Q: What chemical problem does this site pose for a binder?

A: The target is a ubiquitin-like protease family profile domain-containing protein from Saponaria officinalis. The site mixes acidic, basic and hydrophobic side chains, mostly on loops and helices. A binder has to replace the water around the polar groups with suitable partners while covering the nonpolar ones. None of these binders has been made or tested; structures and binding effects alike are predictions.

Q: The target sequence is: MFRYEWLNISILQGWGSFLYHYGATLEVNGMVGYLCPERLSSYLHDARAMQKYVADALKIHENKRYVMGAFFENNHWMLVVFCLEDYYACILDSLQAEKKEMKIIEELKLSWILNCVQCGKRHLTRKNELECKIIKCPQQPRSYECGYYVMKWMYDITVNYSKRKDSLENCVSGSNMTAQDMDQARELCSKFCKDNLQCG

The starting nanobody is: QVQLVESGGGLVQPRGSLRLSCAASGFTSNTYIGSWYRQAPGKEREMVSTIRRFTGRTNYSDSVKGRFTISRDNAKNTVYLHMNSLKPEDTAVYYCNAESRSSSPWGQGTQVTVSS

Backbone model:
Amino acid sequence: MFRYEWLNISILQGWGSFLYHYGATLEVNGMVGYLCPERLSSYLHDARAMQKYVADALKIHENKRYVMGAFFENNHWMLVVFCLEDYYACILDSLQAEKKEMKIIEELKLSWILNCVQCGKRHLTRKNELECKIIKCPQQPRSYECGYYVMKWMYDITVNYSKRKDSLENCVSGSNMTAQDMDQARELCSKFCKDNLQCG
Amino acid sequence: QVQLVESGGGLVQPRGSLRLSCAASGFTSNTYIGSWYRQAPGKEREMVSTIRRFTGRTNYSDSVKGRFTISRDNAKNTVYLHMNSLKPEDTAVYYCNAESRSSSPWGQGTQVTVSS
């Protein structure tokens, strides 16, 4: 476990794979889909490849409630969650005190348009424009903790929120992220790395 | 290939009631049927009602609010439209559809005719 550094992209890739398999044991895989953080973060050097990847993934996951992926921008890990029932996306950012531009938002909107074109006239009841919301969520006290926040959110969405009738926003804003919760997230990540992933 | 099969239509008097049902044949596990549409002669197909897969939240067009109720049996993957207080303007072919971002074929629909 990287206790003093930003988490490695390989750890977040492995975390998504772990949650996929763990989610199968909880019978929630029909509700939650996972995006590759490397491919999701690639928009800075290959926007069209990222847009196609996301559009294709949204097609594969079309009947899911939540499709989520970690992304890295401005030296900071964040989480995007597509809320497919109501055709919007949430961005979970544990460091919102700093005002920043997020280039991913335009790329997500373009990916959504491409997905809508792929789906044809199925969109009789919604707009082709994706609403992207930066939502209220727990805030980190130190800069290197963002990866653990992302891991904890991915866990909670998979395990706890996927079956709840509340909106994602309400689930996330109503949650507490205590030091004990962060310790649990770090412990789960460390156990996962020991059991399933060689950390470099 | 998924085929959508609507049933329950017919001829009914004004202020009467009907219950429509719709199921998929041939393909089941990734197909969520949660919407009803209708098409009157010479008009475009319009949304009547939807029901969300996970929250169960319903939505209705203004023309049917308070008179129609959508419901689902998730075990049977079957959607229903309970139509009350029917009016001649409700006369149309009614279609269900899968709430899918992929292309989903339309079925033949079921005719509802409300006599004037």
């Amino acid at each position: 476990m990287f206790r003093y550094e930003w988490l490695n992209i390989s750890i977040l890739q492995g975390w998504g794979s772990f949650l996929y398999h763990y989610g199968a044991t909880l019978e929630v895989n029909g509700m939650v889909g996972y995006l590759c953080p490397e491919r999701l973060s690639s928009y800075l050097h290959d926007a069209r490849a990222m847009q196609k990847y996301v559009a294709d993934a949204l097609k594969i996951h079309e009947n899911k409630r939540y499709v989520m992926g970690a992304f890295f921008e401005n030296n900071h890990w964040m989480l995007v969650v597509f809320c497919l029932e109501d055709y919007y996306a949430c961005i979970l950012d544990s460091l919102q005190a700093e005002k920043k531009e997020m280039k991913i938002i335009e790329e997500l909107k373009l990916s959504w348009i491409l997905n809508c074109v792929q789906c044809g006239k199925r969109h009789l009841t919604r707009k082709n424009e994706l609403e992207c919301k930066i939502i209220k969520c727990p805030q980190q006290p130190r800069s290197y903790e963002c990866g653990y926040y992302v891991m904890k959110w991915m866990y909670d969405i998979t395990v706890n929120y996927s079956k709840r009738k509340d909106s994602l926003e309400n689930c996330v804003s109503g949650s507490n992220m205590t030091a004990q919760d962060m310790d649990q997230a770090r412990e789960l990540c460390s156990k996962f790395c020991k059991d399933n992933l060689q950390c470099g | 290939q998924v085929q959508l099969v609507e049933s329950g239509g017919g001829l009914v008097q004004p202020r009467g009631s009907l219950r429509l049902s719709c199921a998929a044949s041939g393909f089941t596990s990734n197909t969520y049927i949660g919407s009803w549409y209708r098409q009157a002669p010479g008009k475009e197909r319009e949304m009547v009602s939807t029901i969300r897969r996970f929250t169960g939240r319903t939505n209705y067009s203004d023309s049917v609010k308070g008179r129609f109720t959508i419901s689902r049996d998730n075990a049977k993957n079957t959607v229903y439209l309970h139509m009350n207080s029917l009016k001649p303007e409700d006369t149309a072919v009614y279609y269900c559809n899968a709430e899918s971002r992929s292309s989903s074929p339309w079925g033949q629909g079921t005719q509802v005719t409300v006599s004037s």

How do they meet?

A: Through the nanobody's three binding loops, CDR1 to CDR3. CDR1 reaches target Asn63, CDR2 lies by target Glu85 and Asp86, and CDR3 approaches target Glu62, Trp112 and Asn115. Numbering is sequential along each chain, without an antibody scheme. Each step changes the binder and is compared with the reference, the best design so far.

Q: What comes of Phe54Val in CDR2 with Arg101Lys in CDR3?

A: The pair is strongly disfavored by the calculation. In the reference, Phe54 rests against target Met31, Lys64, Arg65 and Glu85, while Arg101 touches target Trp112 and hydrogen-bonds to Asn115. The variant has no reliable placement, so new contacts are unknown. Both replacements are smaller, and either could be responsible.

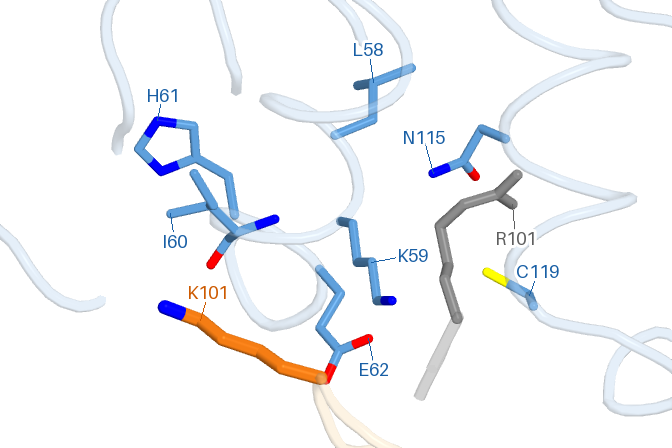
Arg101Lys near target Glu62 and Asn115, with the variant laid onto the earlier pose; old side chains are gray, new ones orange and target residues blue. Dashes in these pictures mark polar contacts in a single prediction; the text follows the consensus of the predictions, so the two can differ.

Q: And Tyr32Gly in CDR1 with Ser102Leu in CDR3?

A: Together they are predicted to be neutral, and the reference stays. Position 32 has no lasting contact either way. Leucine gives up serine's hydrogen bond to target Glu62 and only grazes Lys121. Bonds to target Asn63 also go, perhaps offset by a new one from binder Thr55 to target Glu85.

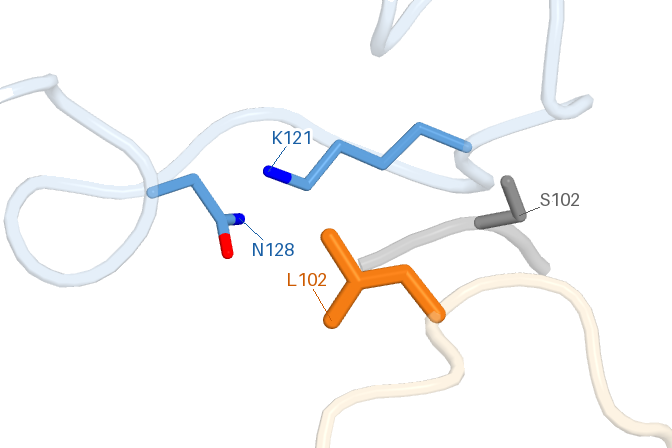
Ser102Leu near target Lys121 and Asn128, with the old binder laid onto the new pose.

Q: What about Phe54Tyr with Ser102Phe?

A: This is a much poorer predicted binder. Tyrosine adds a hydroxyl to the ring beside target Met31, and phenylalanine replaces the hydroxyl that bonds to target Glu62 with a bulky ring. Crowding is possible at either spot, but the variant's pose is too uncertain to tell.

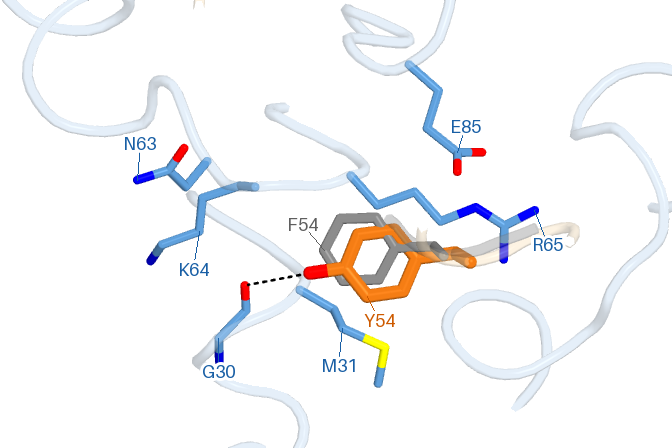
Phe54Tyr beside target Met31, Lys64, Arg65 and Glu85.

Q: Does Thr31His, in CDR1, make a difference?

A: It is expected to leave affinity about the same, so it is not kept. Neither threonine nor histidine stays in touch with the target, which probably explains the tolerance.

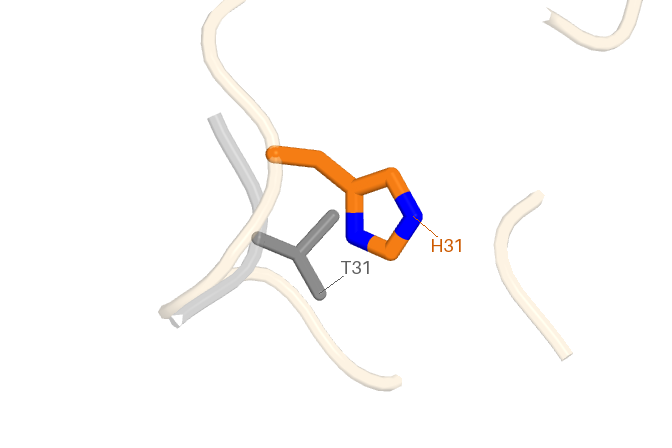
Thr31His, with no target residue close enough to be drawn.

Q: How does Arg52Lys in CDR2 fare with Ser100Asn in CDR3?

A: The pair is predicted to be beneficial and becomes the reference. Lysine preserves the salt bridge, a pairing of opposite charges, with target Asp86 and adds a hydrogen bond to the Glu85 backbone. Position 100 trades a backbone bond to target Arg122 for a bond to Asn63, and binder Thr55 gains one to target Glu85. This fuller polar network may help, though neither change can claim the credit alone.

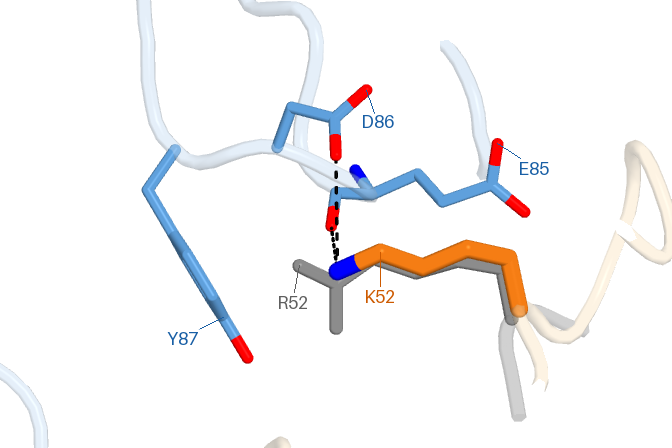
Arg52Lys beside target Glu85, Asp86 and Tyr87.

Q: What happens with Tyr32Arg and Gly34Met, both in CDR1?

A: The calculation favors them, and both are carried forward. Where tyrosine had no regular partner, Arg32 lies along target Glu85 and Tyr87, hydrogen-bonding to the Glu85 backbone and to Tyr87. A long, positive hydrogen-bond donor plausibly suits this acidic stretch. Position 34 stays off the target.

The pose also shifts: binder Arg101 reaches target Cys116 and Cys119, while binder Asn30 and Lys52 lose their hydrogen bonds to target Asn63 and Glu85, respectively.

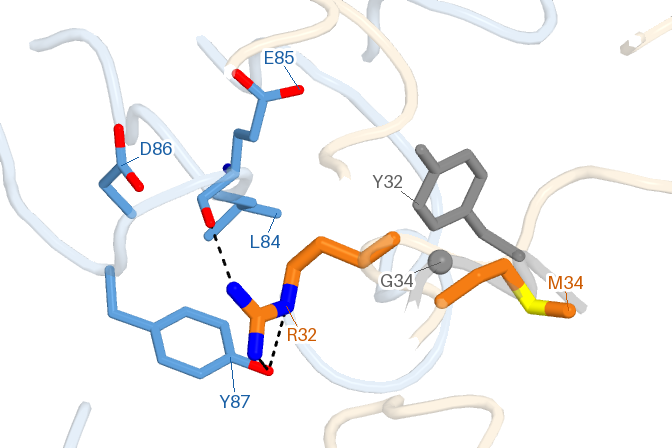
Tyr32Arg and Gly34Met with target Glu85 and Tyr87, the old binder laid onto the new pose.

Q: Next comes Arg32Tyr with Asn100Leu.

A: That is expected to reduce affinity sharply. Tyrosine contacts target Glu62, Asn63, Leu84 and Glu85 but lacks arginine's bonds to Glu85 and Tyr87. Asn100 only brushed the target, whereas Leu100 forms a backbone bond to target Lys121. Binder Arg101 loses target Tyr87 and Cys116, so the new contacts apparently fail to compensate.

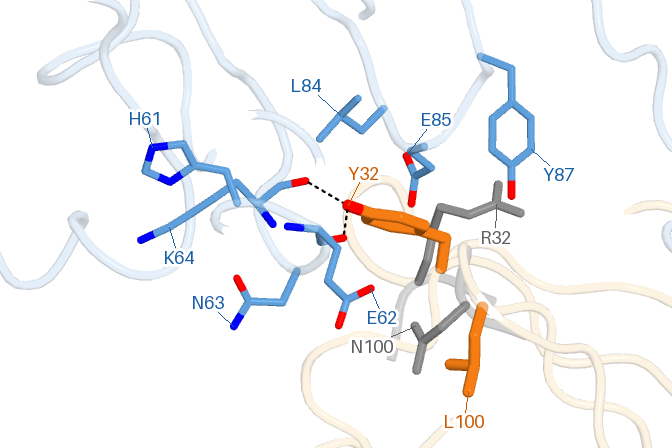
Arg32Tyr and Asn100Leu with target Glu62, Asn63, Glu85 and Tyr87.

Q: What does Lys52Ala do by itself?

A: It is predicted to be highly deleterious. Alanine can neither reach along target Glu85 nor pair with Asp86, and the binder no longer docks convincingly. Since arginine and lysine both form that salt bridge, the inference is that this position needs a long, positive side chain.

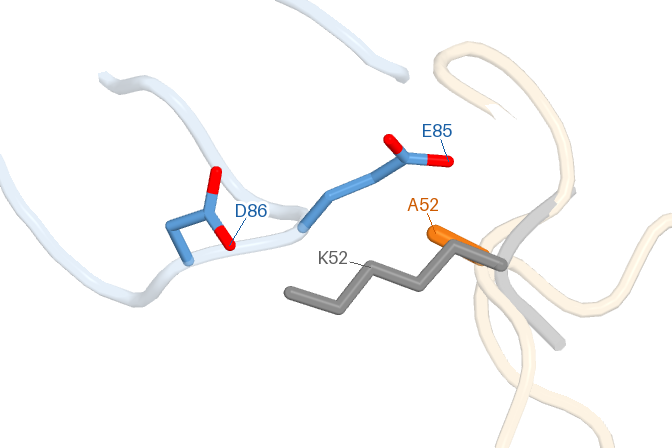
Lys52Ala beside target Glu85 and Asp86.

Q: And Arg57Pro in CDR2 with Arg101Val?

A: The calculation strongly disfavors them. Proline removes Arg57's salt bridge to target Asp86. Arg101 had spread across target Glu62, Tyr87, Trp112, Cys116 and Cys119, bonding to Asn115. In a shifted pose, valine still touches Glu62 and Trp112 and finds new backbone bonds, but loses the other partners listed. Either loss could matter.

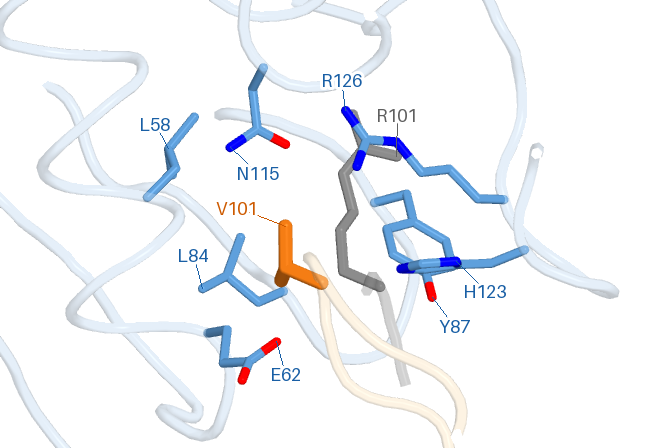
Arg101Val among target Glu62, Leu84, Tyr87 and Asn115.

Q: What if Arg32Tyr is made alone?

A: The result is a far poorer predicted binder. Tyrosine merely skims target Asn63, leaving arginine's bonds to Glu85 and Tyr87 unreplaced. Binder Arg101 also loses target Cys116 and Cys119. With Met34 still present, this isolates the value of Arg32, which seems to help seat CDR3 as well.

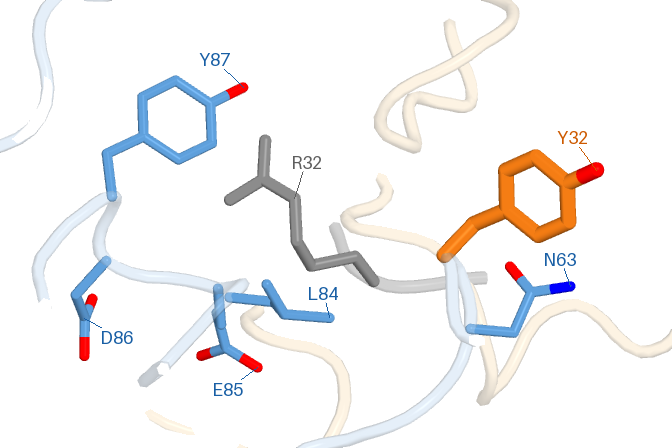
Arg32Tyr near target Asn63, Glu85 and Tyr87.

Q: How does Thr31Pro turn out?

A: It is expected to enhance affinity and joins the reference. Neither residue makes a persistent target contact, so any effect appears indirect. Nearby, binder Ser29 gains a hydrogen bond to target Asn63, while binder Ser102 loses touch with target Cys119. Proline restricts the backbone and may hold CDR1 in a useful shape, something the neutral histidine would not do.

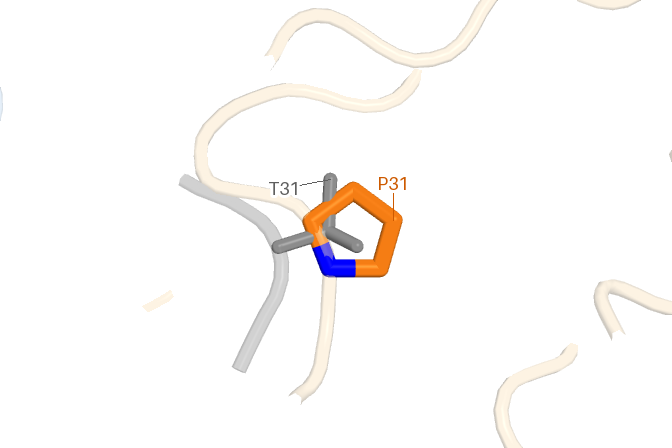
Thr31Pro, with no target residue near enough to appear.

Q: What about Asn100Asp with Arg101Tyr?

A: A large drop in affinity is predicted. Position 100 has only glancing contacts before and after. Tyr101 keeps target Glu62 and Tyr87 and meets Lys121, but loses Trp112, Asn115, Cys116 and Cys119. The pair also makes CDR3 more negative near the acidic Glu62, which may add to the cost.

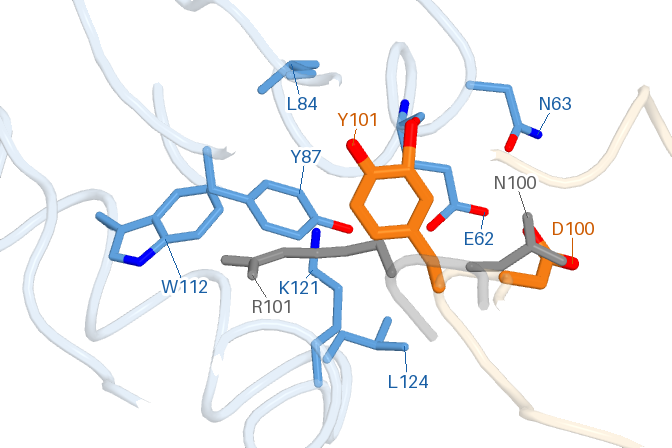
Arg101Tyr and Asn100Asp with target Glu62, Tyr87, Trp112 and Lys121.

Q: And Arg101Pro with Ser102Asp?

A: These are predicted to be severely deleterious. Of arginine's partners, proline retains only target Glu62, adding a backbone bond to Arg122. Aspartate loses serine's bond to Glu62 and hardly reaches target Lys59 and Arg122. The binder shifts, and its Arg32 lets go of the target Glu85 backbone, suggesting that the disturbance spreads beyond CDR3.

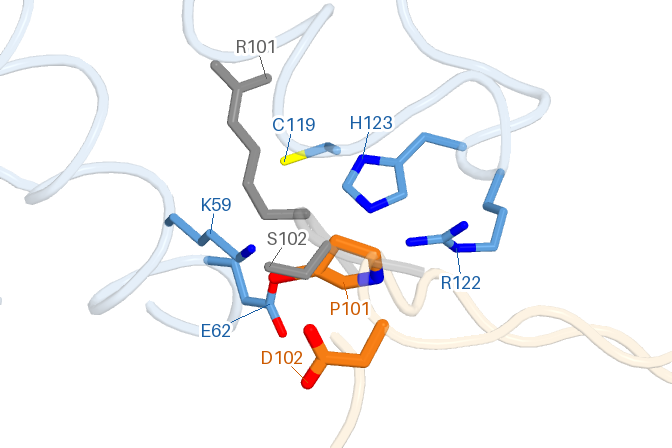
Arg101Pro and Ser102Asp near target Lys59, Glu62 and Arg122, with the old binder laid onto the new pose.

Q: In CDR2, what comes of Arg53Pro with Thr55Ala?

A: They are heavily disfavored by the calculation. Proline touches target Glu85 but cannot donate arginine's hydrogen bond to the Asn63 backbone. Ala55 loses threonine's bonds to target Glu85 and meets Lys165 instead. The pose moves, and binder Arg57 gains a salt bridge to target Glu85 but sits near the like-charged Arg65. The blame cannot be divided.

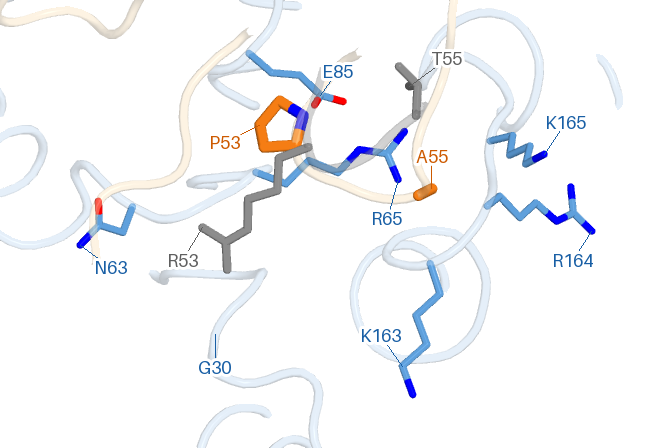
Thr55Ala and Arg53Pro with target Asn63, Arg65, Glu85 and Lys165.

Q: How about Ser29Thr in CDR1 with Thr55Gln?

A: The variant is a poorer predicted binder. Thr29 keeps the hydrogen bond to target Asn63, though not serine's close packing, and Gln55 makes the same kinds of contact with target Glu85 as threonine. So little differs that the contacts do not clearly explain the decline.

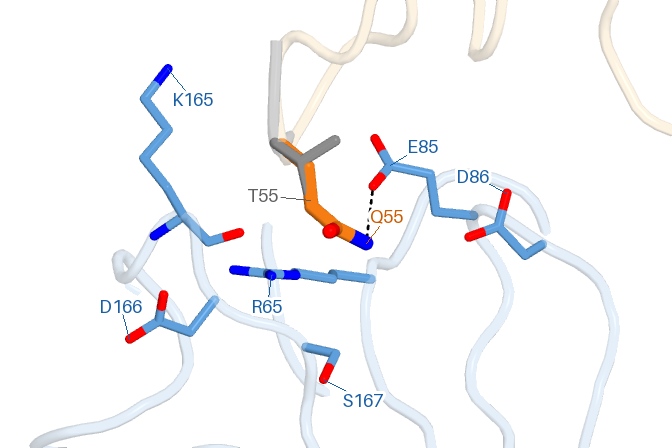
Thr55Gln near target Arg65, Glu85 and Asp86.

Q: What is the effect of Ser102Ala alone?

A: It is expected to reduce affinity. Without the hydroxyl, the bond to target Glu62 goes and alanine rests against Cys119. Binder Arg101 also loses target Glu62. The hydroxyl seems useful here, although leucine's neutral result, alongside Tyr32Gly in an earlier design, suggests that its value depends on context.

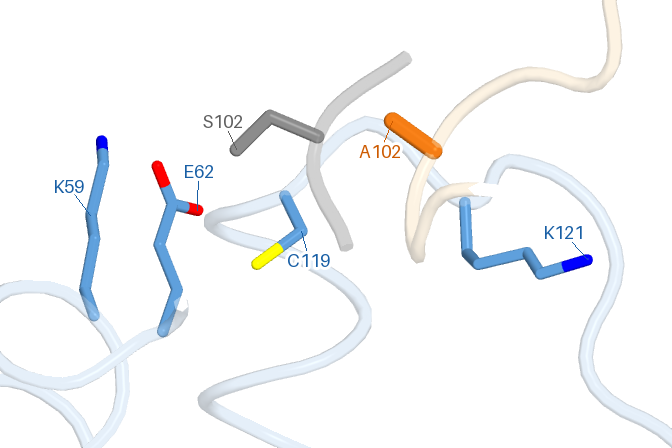
Ser102Ala near target Glu62 and Cys119.

Q: What do Arg32Lys and Phe54Tyr do together?

A: The calculation disfavors them by a wide margin. Lysine keeps the charge but bonds to the target Glu62 backbone instead of Glu85 and Tyr87. Tyr54 loses contact with target Lys64 and bonds to the Asn63 backbone, which binder Arg53 releases. Charge and aromaticity are both preserved, so the exact shape and bonding of at least one side chain probably matter.

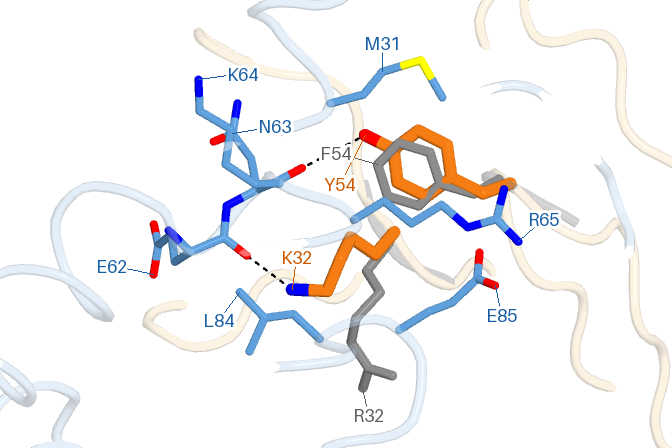
Phe54Tyr and Arg32Lys among target Met31, Glu62, Asn63 and Glu85.

Q: And Thr55Arg with Arg101Lys?

A: This pair is predicted to be strongly deleterious, and no dependable pose emerges. Arginine may be too large for threonine's place against target Glu85. Lysine lacks the flat guanidinium group that may help Arg101 lie against target Tyr87 and Trp112 while bonding to Asn115. Neither idea is tested separately.

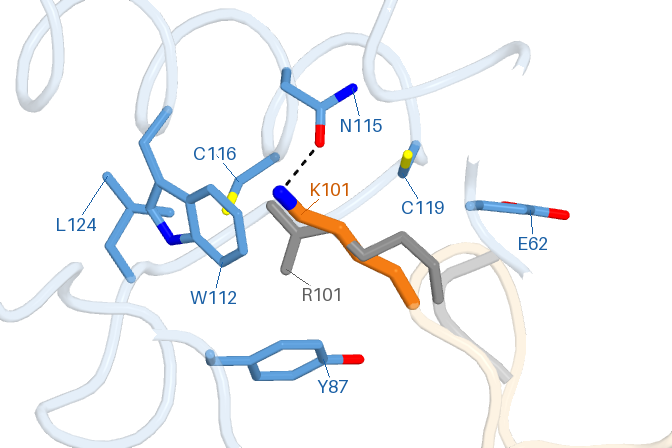
Arg101Lys among target Glu62, Tyr87, Trp112 and Asn115.

Q: Which design is best overall?

A: The one carrying Thr31Pro, Tyr32Arg, Gly34Met, Arg52Lys and Ser100Asn. It is a far better predicted binder than the start, with moderate confidence in the modelled interface.

Its sequence is: QVQLVESGGGLVQPRGSLRLSCAASGFTSNPRIMSWYRQAPGKEREMVSTIKRFTGRTNYSDSVKGRFTISRDNAKNTVYLHMNSLKPEDTAVYYCNAENRSSSPWGQGTQVTVSS

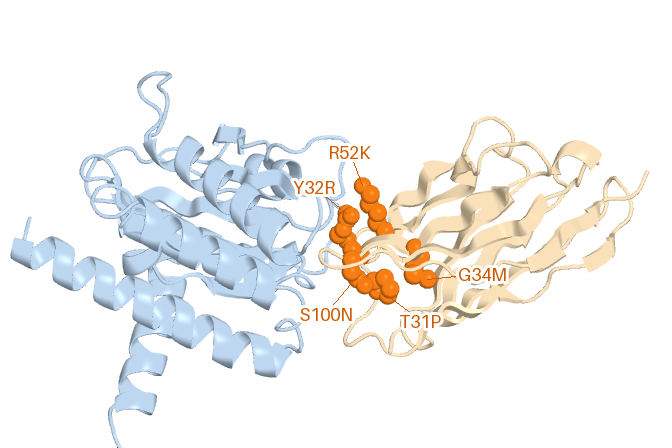
The final complex, with the target pale blue, the binder pale orange and side chains that differ from the start as orange spheres.

Q: What does this target want from a binder?

A: The predictions favor positive side chains and hydrogen-bond donors around target Glu85, Asp86 and Tyr87. The clearest cases are binder Arg32, bonding to Glu85 and Tyr87, and Lys52, pairing with Asp86. Single changes also support proline at binder position 31, probably for loop shape, and serine at 102, facing target Glu62.

The calculation further favors keeping binder Phe54 against target Met31, Lys64 and Arg65, the compact Thr55 against target Glu85, and Arg101 across target Tyr87, Trp112 and the adjoining helix. Binder Ser29 and Arg53 supply bonds to target Asn63. All of these are changed only in pairs, so their individual importance is less certain.

The predictions argue against removing the long positive side chains at binder positions 32 and 52, putting proline at 53, 57 or 101 in the combinations tried, and assuming that similar residues are interchangeable. An added hydrogen bond is no guarantee either, since several disfavored variants gain one while giving up established contacts.